A binder for this site on a C_GCAxxG_C_C family protein faces a mixed surface. Leucine, valine and phenylalanine side chains lie beside charged groups of both signs, so covering the nonpolar atoms means approaching groups that are otherwise well solvated by water.

Target sequence: MSEVEKAVSCFNEGFMCSQAVLSAYAEQFGLDHEAALRVSAAFGGGMGRMGETCGAVTGAFMVIGLKYGRTAVQDTQSHEKTTRLVKEFVDRFKSINGSILCRELLGCDLSTPDGLKTFVDKKLRDSLCAKFVRDAAEIVEQLLK

Starting design, a 63-residue minibinder: SLERKVERLIESELERRVVEEYKRKGASVESRYIALQAARQSGLSGQESADYIEEILRAVMMI

The binder's third and fourth helices meet a helical stretch of the target that includes P113, L116, F119, V120 and D121, while its C-terminal end reaches the target's loop residues G14, R49 and L110. All structures and outcomes here are computed rather than measured, and real binding may differ. Each mutant is made from the running best and compared with it.

The first mutant, I56F, replaces an isoleucine in the binder's fourth helix that rests on target L116 and V120. Predicted binding is much stronger, and this becomes the running best. The phenylalanine keeps both contacts and adds target K117, which now also meets binder A38 and S42. The larger ring probably fills the space between the helices more completely.

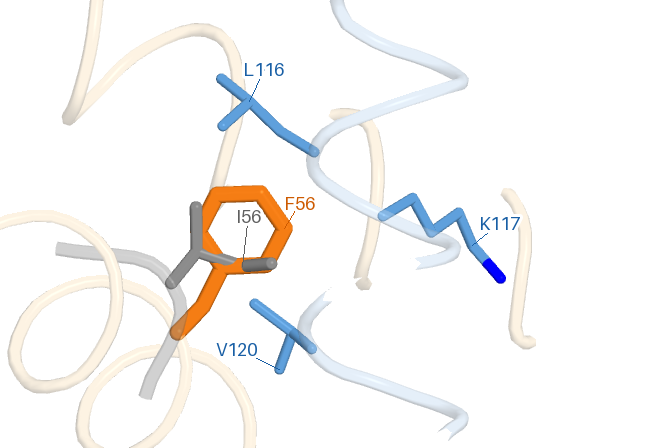
I56F is shown with target L116, K117 and V120, with the old side chain in gray, the new one in orange and target residues in blue. Here and below, any dashes link polar atoms that lie close in one sampled model; a bond that most other predictions lack is treated as absent in the text.

In the third helix, S42E replaces a serine that hydrogen-bonds to target K117. The modelled interface deteriorates. The glutamate packs against that lysine and forms a salt bridge with it, but also lies near target D121, and repulsion between the carboxylates may outweigh the gain.

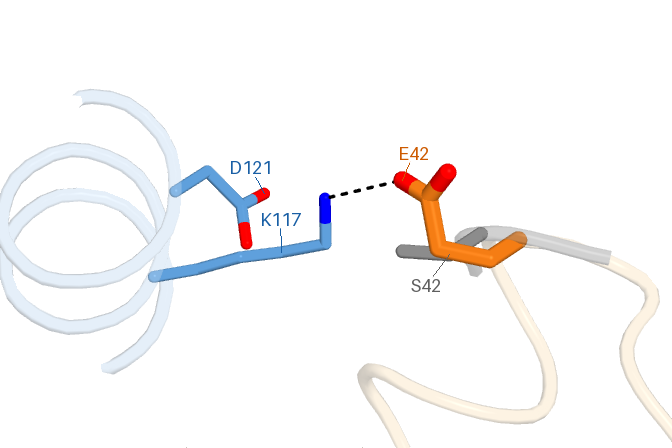
S42E is shown with target K117 and D121.

A38R+E55I changes an alanine lying against target K117 and a fourth-helix glutamate that touches target V120 and pairs with target K123. The combination is predicted to be severely damaging. The binder can no longer be placed reliably, so there are no new contacts to interpret. An arginine beside a lysine could bring crowding and repulsion, but the effects of the two substitutions cannot be separated.

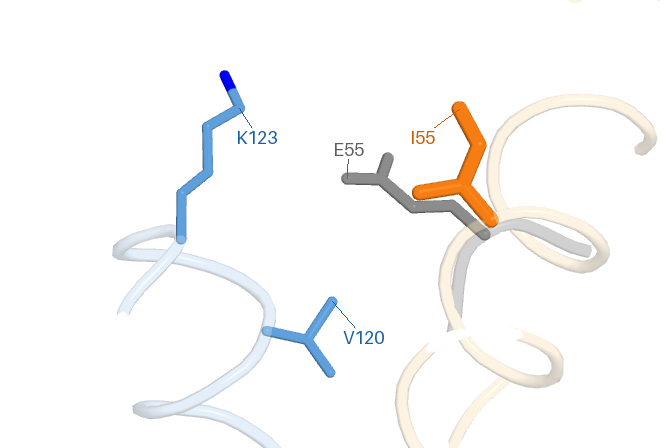
E55I is shown with target V120 and K123.

A38I puts a branched hydrocarbon in place of the same third-helix alanine, next to target K117. Predicted binding is much weaker. The isoleucine still touches the lysine, but binder Q41, S42 and F56 all lose contact with it, which suggests that the added bulk keeps it from its other partners.

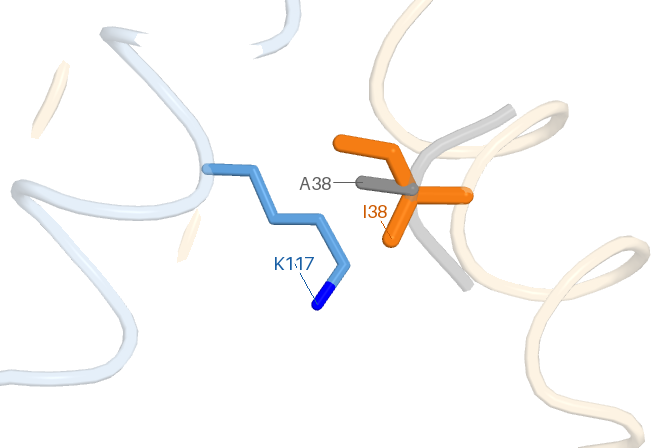
A38I is shown with target K117.

F56H exchanges the ring that covers target L116, K117 and V120 for an imidazole. This substitution is predicted to be damaging. Of the three contacts, histidine keeps only V120; a smaller, more polar ring seems a poorer match for this largely hydrocarbon surface.

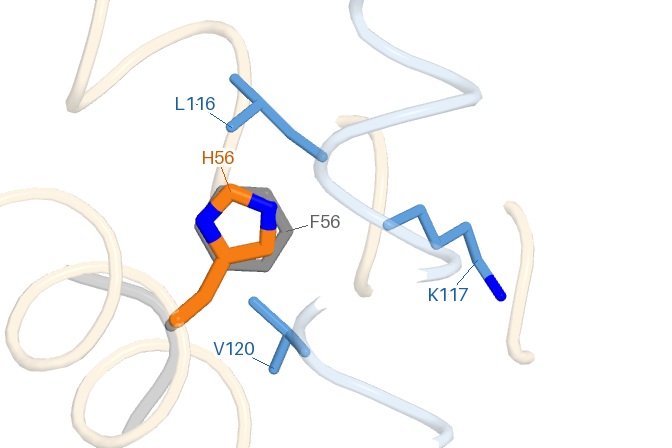
F56H is shown with target L116, K117 and V120.

With A38Y, an aromatic side chain replaces the methyl group that touches target K117. The modelled interface deteriorates sharply, and no dependable binding geometry emerges. The tyrosine may simply be too large for the space.

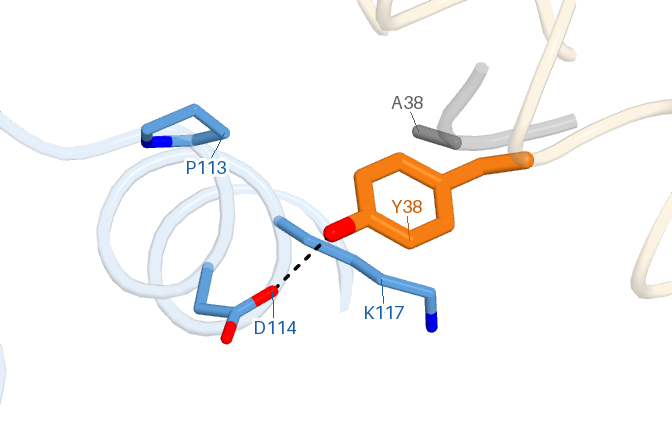
A38Y is shown with target P113, D114 and K117.

S42G removes the side chain that hydrogen-bonds to target K117. Predicted binding is weaker. Glycine makes no lasting contact with the target, and its flexibility may also destabilize the binder's helix.

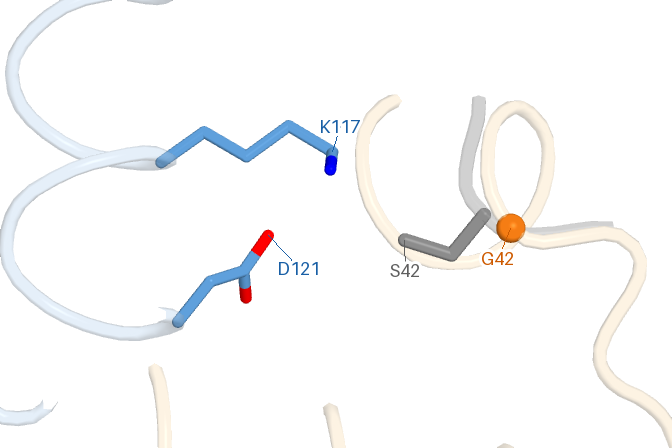
S42G is shown with target K117 and D121.

S31D+S42E makes two third-helix serines acidic, one that only grazes target R49 and one that bonds to target K117. The modelled interface improves, and both substitutions enter the running best. Binder D31 forms a salt bridge with the arginine, while E42 again pairs with the lysine close to target D121. Since S42E alone is unfavorable in the same background, the gain appears to come from D31, either independently or together with E42.

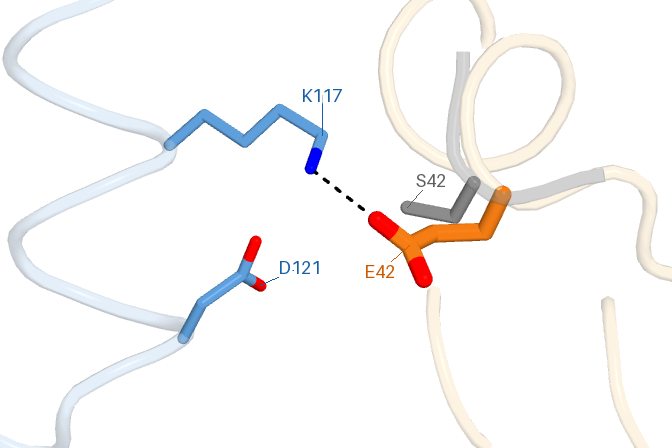
S42E, one substitution of the pair, is shown with target K117 and D121.

A38I is now made in this more acidic binder, where the alanine still rests on target K117. Here it is predicted to be tolerated, with no clear change, and the running best keeps alanine. The isoleucine again touches the lysine at the expense of binder Q41 and F56. However, binder E42 keeps its salt bridge and is no longer close to target D121, which may explain why the same substitution costs less with different neighbors.

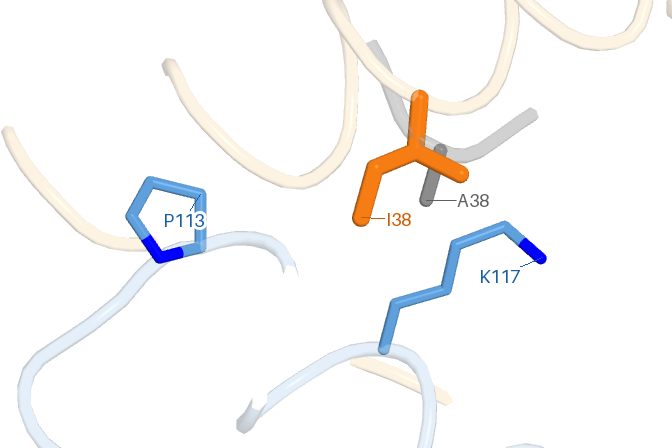
A38I is shown with target P113 and K117.

At the binder's C-terminus, I63W enlarges a residue nestled against target R49, L110 and F119. The result is weaker predicted binding. Tryptophan retains these partners and also reaches target F11, M16, G45, R125 and C129, while binder E55 loses its salt bridge to target K123. The contacts do not readily explain the outcome, although accommodating so large a ring may strain the fit elsewhere.

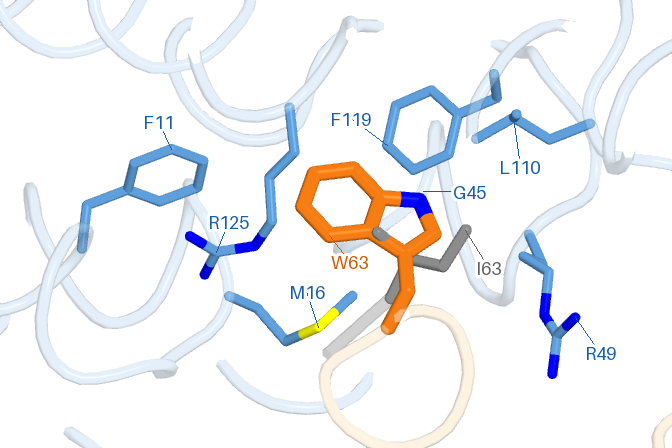
I63W is shown with target F11, M16, G45, R49, L110, F119 and R125.

S45K adds a positive charge at a binder loop position that has no persistent contact with the target. Predicted binding is essentially unchanged, and the substitution is not carried forward. The lysine finds no stable partner either, presumably remaining in solvent.

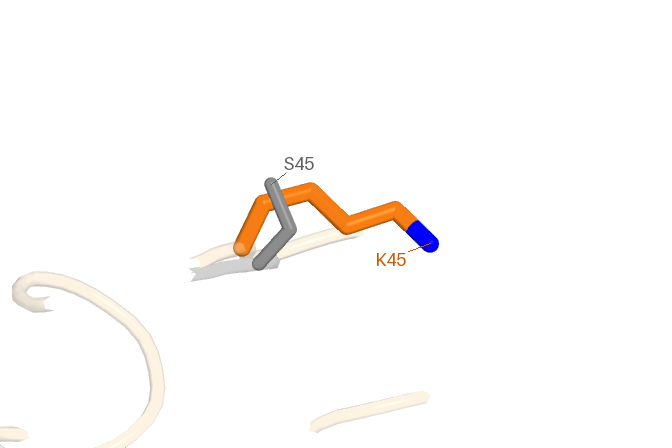
S45K is shown with no target residue near enough to be drawn.

D31E lengthens by one methylene the acid that pairs with target R49. The change is predicted to be damaging. The salt bridge survives, but binder I63 no longer packs against the arginine. The longer acid may hold this shared partner in a less useful position.

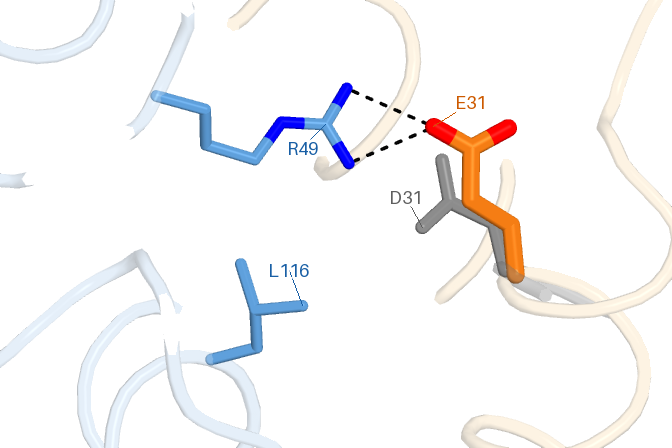
D31E is shown with target R49 and L116.

E55W trades the glutamate paired with target K123 for an indole. The modelled interface deteriorates. Tryptophan lies against target V120, D121 and K123, but this packing probably fails to repay the lost ion pair and the cost of shielding charged groups from water.

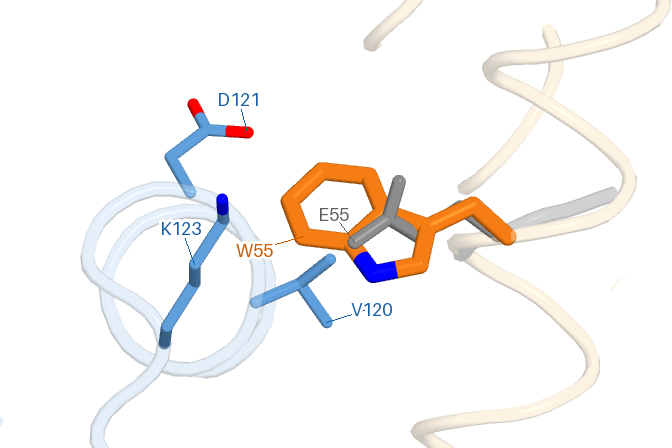
E55W is shown with target V120, D121 and K123.

A turn further along the fourth helix, A59V adds two methyl groups to a residue touching target V120. The mutant is predicted to be advantageous and becomes the running best. Valine spans target F119 and V120, and this modest extension of nonpolar packing apparently outweighs the loss of the salt bridge between binder E55 and target K123.

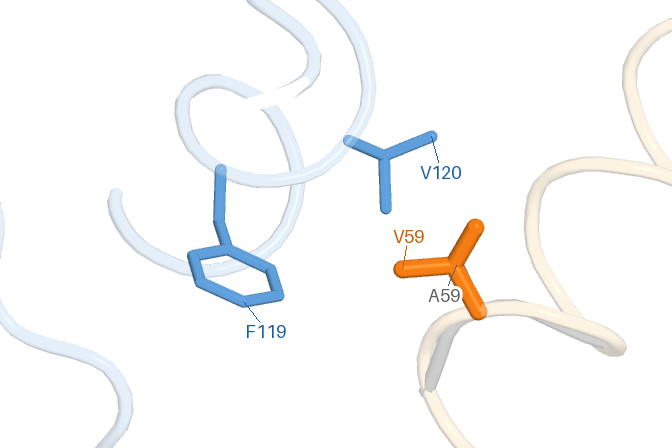
A59V is shown with target F119 and V120.

D31V+M62A replaces the aspartate paired with target R49 and a fourth-helix methionine lying on target G14 and R125. Binding is predicted to be weaker. The valine only brushes R49, while the alanine gives up G14 but still touches R125 and hydrogen-bonds to it through the backbone. The lost salt bridge, the reduced packing or both could be responsible.

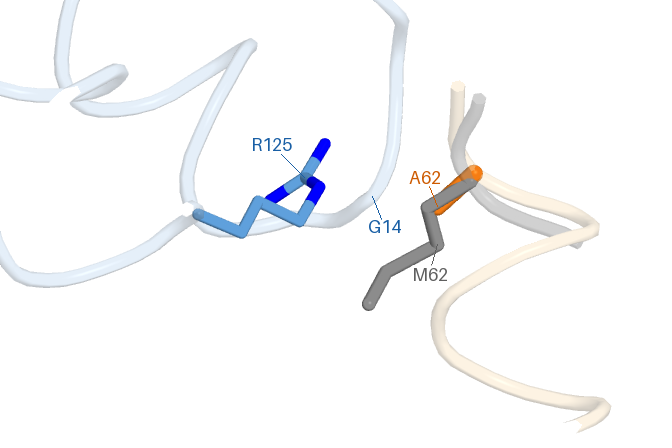
M62A is shown with target G14 and R125.

E42Q+Y52R alters the glutamate paired with target K117 and a fourth-helix tyrosine that both packs against and hydrogen-bonds to target D121. The modelled interface deteriorates greatly. The arginine forms a salt bridge with that aspartate, but the glutamine has no consistent partner, and binder Q41 also loses the lysine. One new ion pair seems insufficient to replace these interactions, though neither substitution can be blamed alone.

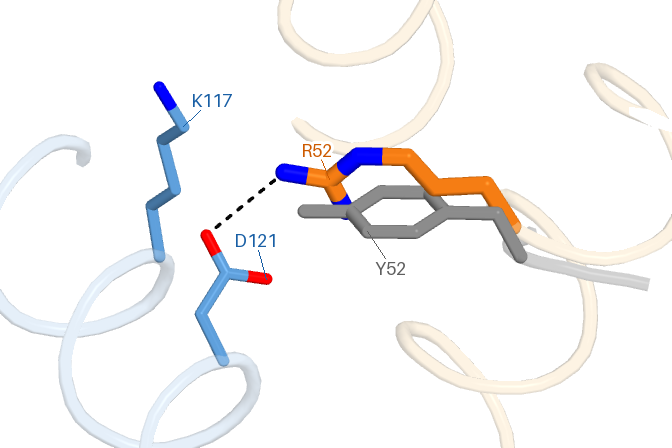
Y52R is shown with target K117 and D121.

The best design overall is S31D+S42E+I56F+A59V. Its predicted binding is much stronger than that of the starting design, and its interface is modelled with confidence.

Final sequence: SLERKVERLIESELERRVVEEYKRKGASVEDRYIALQAARQEGLSGQESADYIEEFLRVVMMI

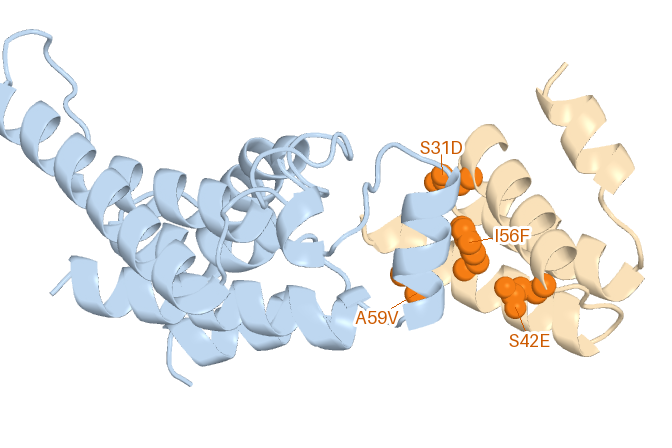
The whole final complex is shown with the target in pale blue, the binder in pale orange and the side chains that differ from the start as orange spheres.

The predictions favor a binder with closely fitted nonpolar side chains over target L116, F119 and V120: phenylalanine at binder position 56, valine at 59 and isoleucine at 63. Around them, they favor aspartate at 31 for target R49, where length appears to matter as well as charge. Glutamate at 42 pairs with target K117, but sits near target D121 and is part of an improvement only alongside D31. Binder Y52 and M62 cover target D121 and the G14 and R125 edge respectively, although their individual contributions are not isolated.

Binder position 38 is safest as alanine, with isoleucine tolerated only once D31 and E42 are present. The predictions disfavor histidine at 56, glycine at 42, glutamate at 31, tyrosine at 38 and tryptophan at 55 or 63. On this surface, extra contacts alone do not ensure stronger predicted binding, and particular care is due around target K117 and R49, each of which serves several binder residues at once.